Q: What are the two sequences?

A: The target is integration host factor subunit beta from Nitrosomonas europaea: MTKSELISKLAERFPQLLAKDAELVVKIILDAMAKSLSRGERIEIRGFGSFDLNYRPSRVGRNPKSGEKVHVPEKYVPHFKAGKKMRELIDSGPKQHKVLDRVTG

The starting design is a 64-residue minibinder: MTEEEKEEAFEALLEAGEKLFKEAKKKGVKKSEVEPLYDPKDKSLGGLIQMLWYIIFEEVFPDQ

Backbone model:
């Protein structure tokens, strides 16, 4: 689903929102995401996992064809990592809900 | 971040949610087990993202 499709669906799902309001809500969240990621923060999505940018610093690599040294510039790669609960749900299909193992001693 | 980097990260976030919900549906995971928490009192960025993922979730898991 693209950003534009999401905005449209958001306005449909919540008819009390004007189309401009739906666009603004998405932009506010996008900007907040960008600010947090730019600070190197990991965004926790409760019950699902985390989303961050994997920073790859610049480095010297090699052209596999020529063996020649090449400068690989720094890059930020978006990455979502599913939490343990979510991975277990998806890997195993319909399962018992997780065991709450909080035994306070 | 550049505007292009922001857009790419946001699109990746939407894609991550969509892929997660589609995979859960394929595996027969209960709708209630993967439903995003829609809590307007949750002011965290993660809470806001779940509000957006809820829209995607409803497209993948339509009401019965």
């Amino acid at each position: 689903m693209t950003k534009s499709e999401l905005i449209s669906k958001l306005a449909e799902r919540f008819p009390q929102l004007l189309a401009k309001d739906a666009e603004l809500v998405v932009k506010i969240i996008l900007d907040a995401m960008a600010k947090s990621l730019s600070r190197g923060e990991r965004i926790e999505i409760r019950g699902f996992g985390s989303f961050d940018l994997n920073y790859r610093p610049s480095r010297v690599g090699r052209n596999p064809k020529s063996g020649e040294k090449v400068h690989v510039p720094e890059k930020y790669v978006p990455h979502f990592k599913a939490g343990k609960k979510m991975r277990e749900l998806i890997d195993s299909g319909p399962k018992q809900h997780k065991v709450l193992d909080r035994v306070t001693g | 971040m550049t505007e292009e980097e922001k857009e790419e990260a946001f699109e990746a976030l939407l894609e991550a949610g969509e892929k997660l919900f589609k995979e859960a549906k394929k595996k027969g995971v209960k709708k209630s087990e993967v439903e995003p928490l829609y809590d307007p009192k949750d002011k965290s960025l993660g809470g806001l993202i779940q509000m957006l993922w809820y829209i995607i979730f409803e497209e993948v898991f339509p009401d019965q």

Q: Where does the binder sit?

A: Its three helices cover a largely hydrophobic surface. The target contributes L6, I29, L30, M33, M86 and I90 from helices, and I43, I45, F48, F51 and F80 from strands, with K3, K9 and R13 adding positive charge. Nothing here has been made or tested; all structures and binding effects are predicted. Each mutant is compared with the baseline, the best design so far.

Q: Imagine changing the binder's S to T at position 44. How does affinity compare?

A: Predicted affinity is comparable, so the baseline stays. Neither side chain at this loop position makes lasting contact with the target.

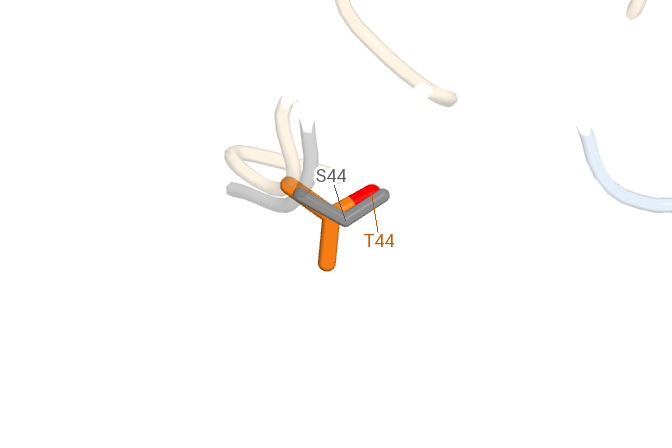
S to T at position 44, with no target residue near enough to draw; close-ups show old side chains gray, new ones orange and target residues blue. Here and below, any dashes link polar atoms that lie close in one sampled model; the description keeps to bonds found in a majority of the models.

Q: Does L to I at position 45 make a better or worse binder?

A: Neither, by prediction. In the third helix, both isomers rest against the target's A32, M33 and I43, a patch that apparently accepts either shape.

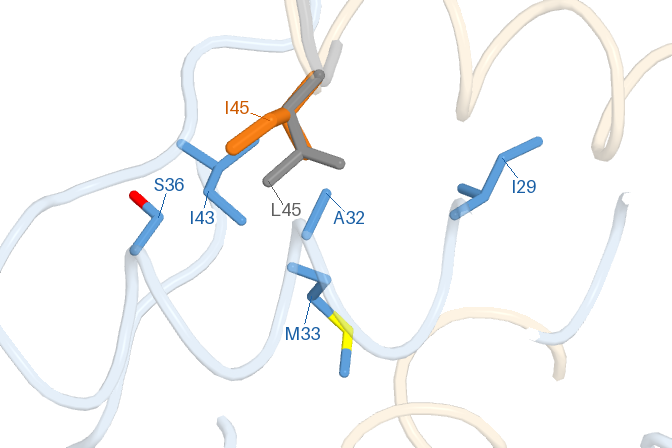
L to I at position 45, beside target I29, A32, M33, S36 and I43.

Q: Suppose we swap A to S at position 12 and G to A at position 46. Is that an upgrade?

A: The prediction is more of a wash. In the first helix, serine keeps alanine's contacts with target F51 and P78. Position 46, in the third helix, only grazes the target either way.

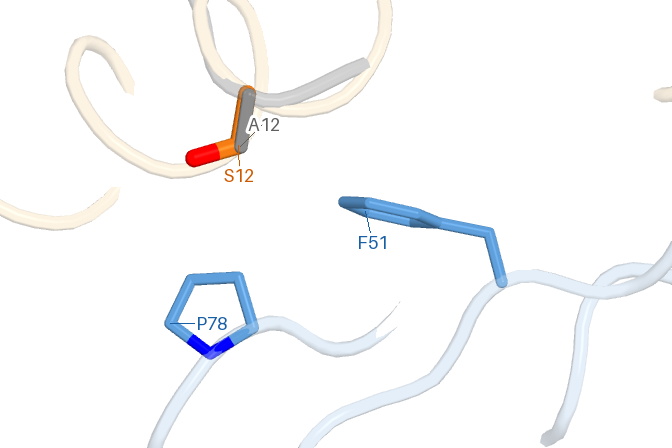
A to S at position 12, beside target F51 and P78.

Q: How do E to L at position 35 and L to K at position 48 affect the bound state?

A: It is predicted to be stabilised, and this mutant becomes the baseline. Position 35, in the second helix, gives up a glancing contact with target F48. In the third helix, lysine meets target I29 as leucine did, presumably through its hydrocarbon stem. Binder L37 and Y38 gain contact with target F48, but they also do so in the previous mutant without benefit. The cause is unclear, and neither substitution can be credited alone.

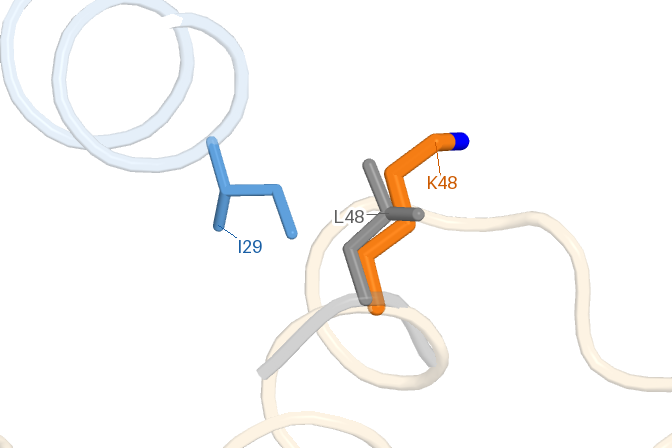
L to K at position 48, beside target I29.

Q: Give a verdict on K to N at position 43: tighter, looser or the same?

A: Looser, as modelled, so it is dropped. Neither loop residue has a steady contact with the target. Binder L37 and Y38 come away from target F48, so the effect may be indirect.

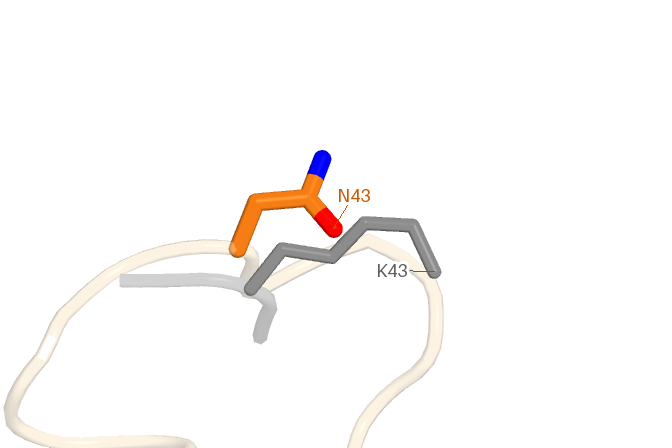
K to N at position 43, with no target residue near enough to draw.

Q: How does affinity compare with F to Y at position 10 and A to L at position 16?

A: Predicted affinity is far lower. Both sit in the first helix. Binder F10 nestles among target K3, L6, V26, L30 and M33; tyrosine loses the first three, meets A34 and hydrogen-bonds to D31. Leucine at 16 adds target F51 to the existing F80 contact. The hydroxyl may draw the ring out of its hydrophobic pocket, though the leucine's bulk could also be responsible.

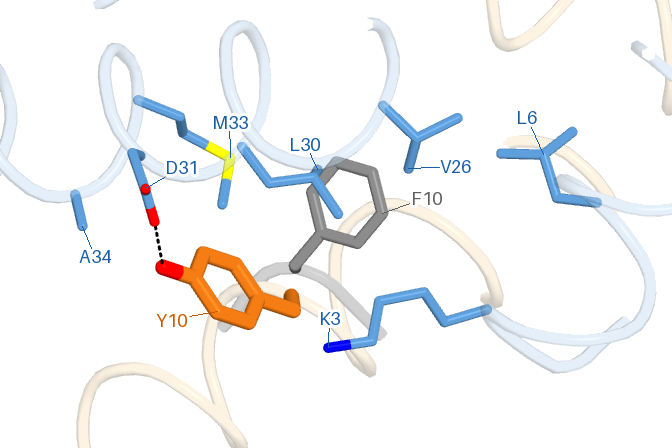
F to Y at position 10, among target L6, V26, L30, D31 and M33.

Q: Is the binder better or worse with P to K at position 62?

A: It is predicted to be better, and becomes the baseline. Neither residue in this loop near the chain's end holds on to the target. A salt bridge appears elsewhere, between binder E3 and target K27, but the contacts offer no direct explanation.

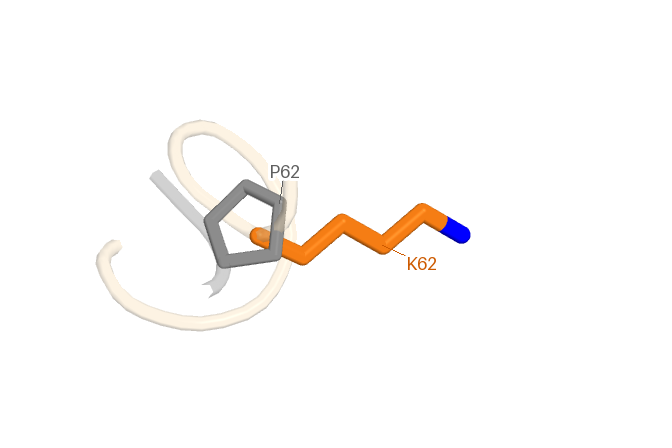
P to K at position 62, with no target residue near enough to draw.

Q: Would L to F at position 37 with E to V at position 59 be an upgrade?

A: No, a large predicted downgrade, and the binder shifts on the target. In the second helix, L37 touches target F48, K85 and M86, whereas phenylalanine ends up at R46, with a hydrogen bond between their backbones. In the third helix, valine reaches target L6, K9 and R13 but cannot replace glutamate's salt bridge to K9. Either change could drive the shift.

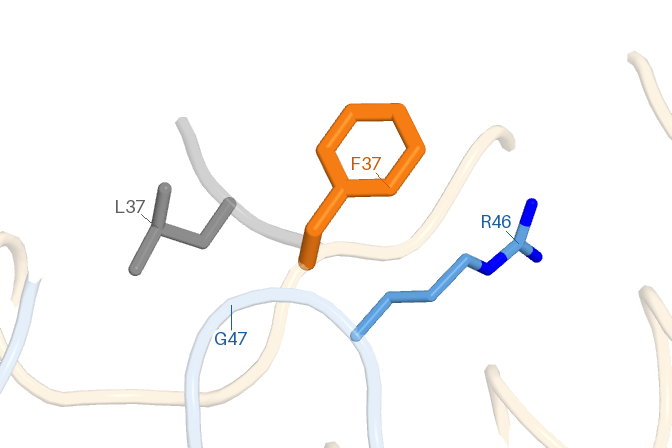
L to F at position 37, with the old binder laid onto the new pose, beside target R46 and G47.

Q: What does W to K at position 53 do to the bound state?

A: It is predicted to be strongly destabilised. From the third helix, tryptophan spans target I45, F48 and F80, while lysine keeps only F48. Replacing a broad ring with a thin, charged chain probably leaves this hydrophobic hollow underfilled.

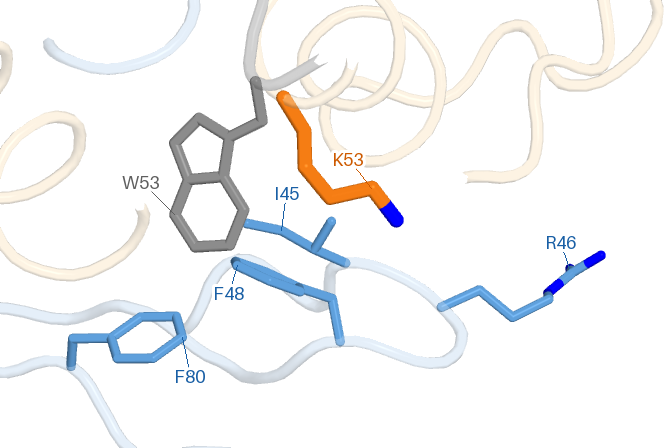
W to K at position 53, beside target I45, R46, F48 and F80.

Q: Tighter, looser or the same with K to R at position 27 and I to L at position 55?

A: The same, by prediction. Arginine in the first helix still touches target I90, and leucine in the third still meets target L6, K9, L10 and R13. Both preserve the original chemistry.

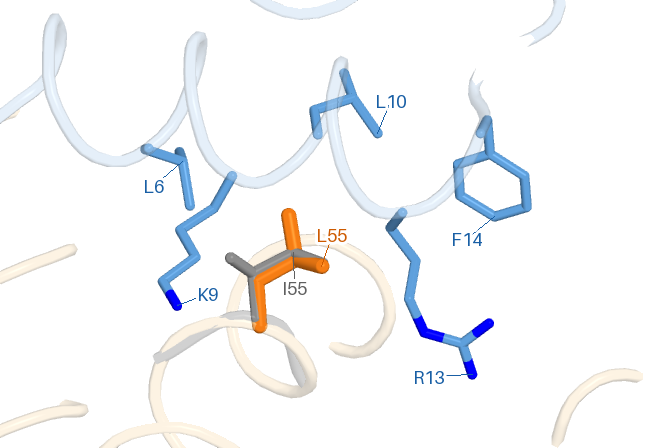
I to L at position 55, beside target L6, K9, L10, R13 and F14.

Q: Imagine L to I at position 20 with E to D at position 33. How does affinity compare?

A: It is expected to be far lower. Position 20, in the first helix, loses target F48 and F80, keeps M86 and gains I90. In the second helix, the shorter aspartate loses glutamate's salt bridge to target K95 and only brushes L89.

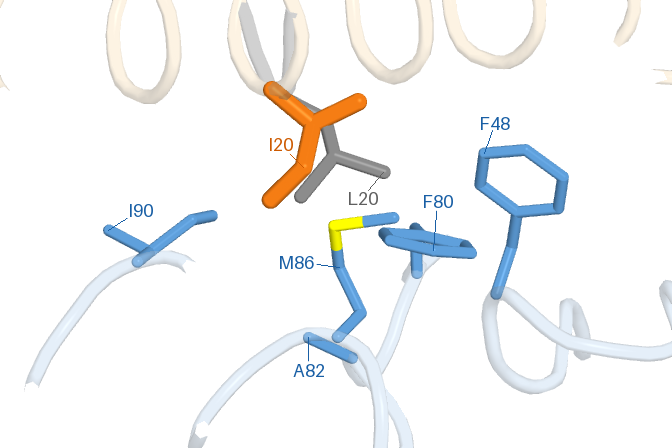
L to I at position 20, among target F48, F80, M86 and I90.

Q: Does L to I at position 20 alone make a better or worse binder?

A: Neither; predicted binding stays comparable. Isoleucine now keeps target F48 and F80, though it loses M86. That suggests the previous loss comes from aspartate at 33, or from the combination.

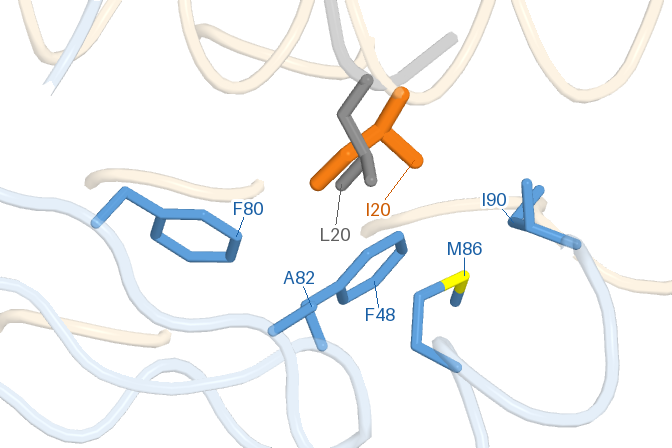
L to I at position 20 alone, among target F48, F80, M86 and I90.

Q: Is M to N at position 1 an upgrade?

A: No, a predicted downgrade. The binder's opening methionine lies against target A34 and L53, while asparagine finds no lasting partner. A short polar group seems unable to replace that hydrophobic anchor.

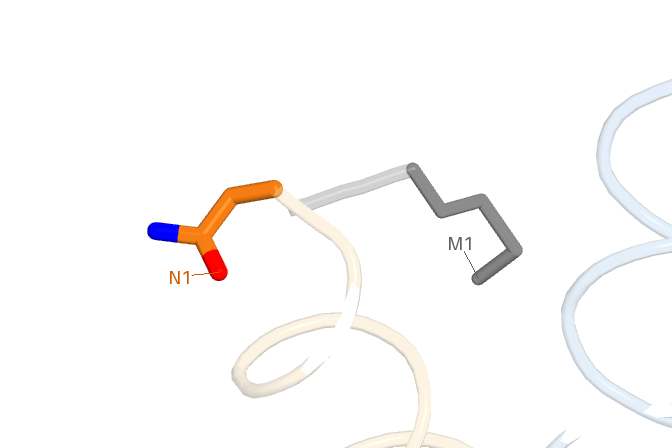
M to N at position 1, with the old binder laid onto the new pose and no target residue near enough to draw.

Q: How does E to R at position 11 affect the bound state?

A: It is essentially unaltered in the model. Glutamate in the first helix touches target T2 and hydrogen-bonds to the backbone of target K3. Arginine does neither, so those contacts appear dispensable.

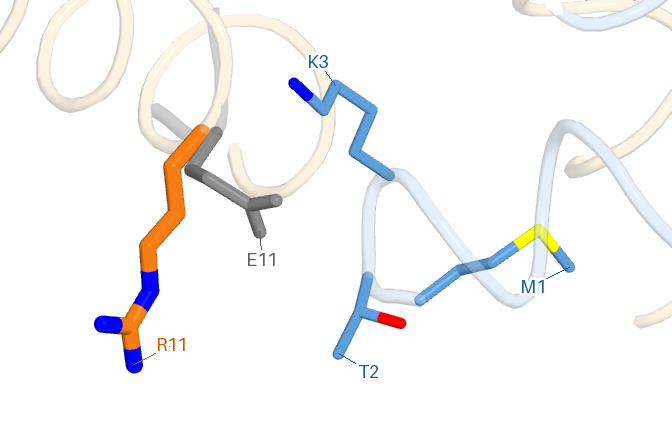
E to R at position 11, beside target M1, T2 and K3.

Q: What is the verdict on L to F at position 37 alone?

A: Predicted binding is the same. The ring keeps target F48, K85 and M86 and adds G47 and L89, without benefit. The earlier paired loss therefore points to valine at 59, or to the combination. The bridge from binder E3 to target K27 also disappears, apparently at little cost.

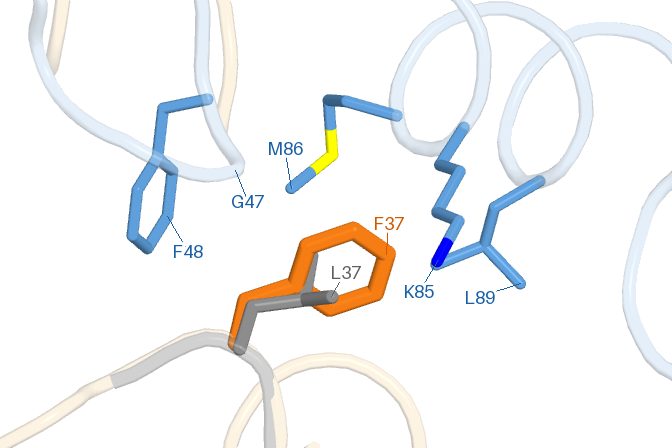
L to F at position 37, among target G47, F48, K85, M86 and L89.

Q: How does affinity compare with V to T at position 34?

A: Predicted affinity is lower. Valine in the second helix touches target F48, while threonine leaves it and only skims target V99 and R102. The two are similar in shape, so the polar hydroxyl probably suits this hydrophobic spot poorly.

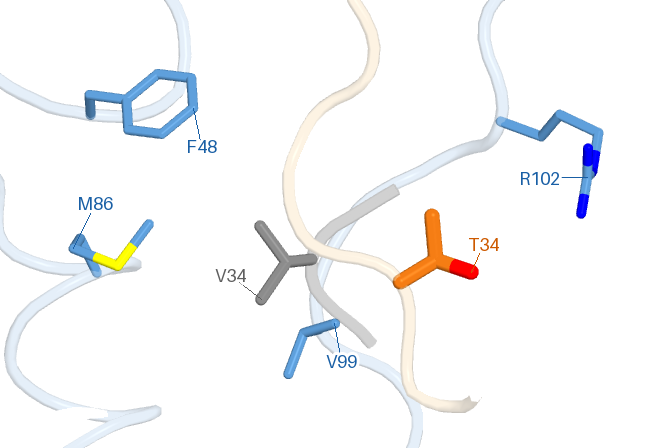
V to T at position 34, with target F48, M86, V99 and R102.

Q: Is the binder better or worse with E to I at position 18 and I to L at position 49?

A: Far worse, by prediction. In the first helix, isoleucine still touches target M1 but cannot make glutamate's hydrogen bond to its backbone. In the third, leucine keeps target I43 and I45. The lost bond is a plausible cause, though a poorer fit at 49 cannot be excluded.

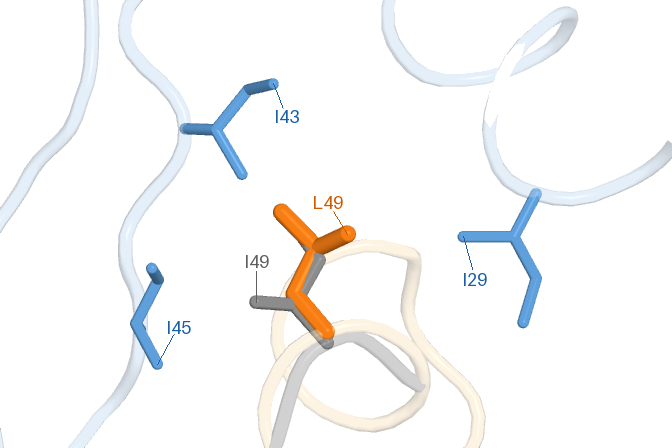
I to L at position 49, beside target I29, I43 and I45.

Q: Which design is best overall?

A: The one carrying E to L at position 35, L to K at position 48 and P to K at position 62. It is predicted to bind far better than the start, with a confidently modelled interface: MTEEEKEEAFEALLEAGEKLFKEAKKKGVKKSEVLPLYDPKDKSLGGKIQMLWYIIFEEVFKDQ

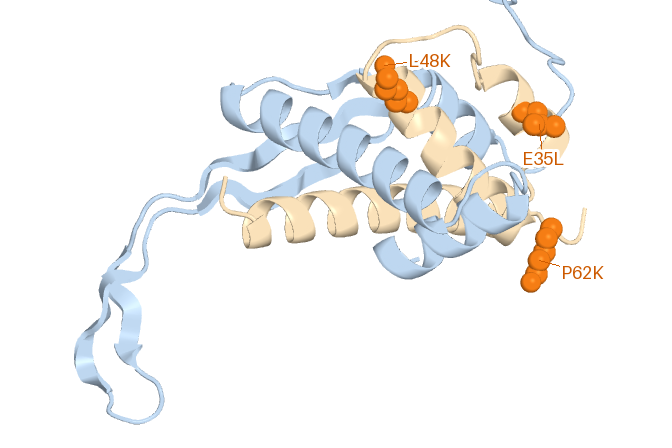
The final complex, with the target pale blue, the binder pale orange and side chains that differ from the start as orange spheres.

Q: What does this target want from a binder?

A: The predictions favor broad hydrophobic coverage: tryptophan at binder position 53 against target I45, F48 and F80, valine at 34 beside target F48, and methionine at 1 against target A34 and L53. Avoid polar or charged replacements there. Binder positions 20, 37, 45 and 55 tolerate the similar hydrophobic residues tried.

Paired substitutions argue, less firmly, for keeping binder F10 in its pocket, A16 small and I49 in place. They also support binder E18, E33 and E59, which reach the target's M1 backbone, K95 and K9 respectively. Away from the core, the predictions favor lysine at binder positions 43 and 62, and leucine at 35 together with lysine at 48, for reasons the contacts leave open.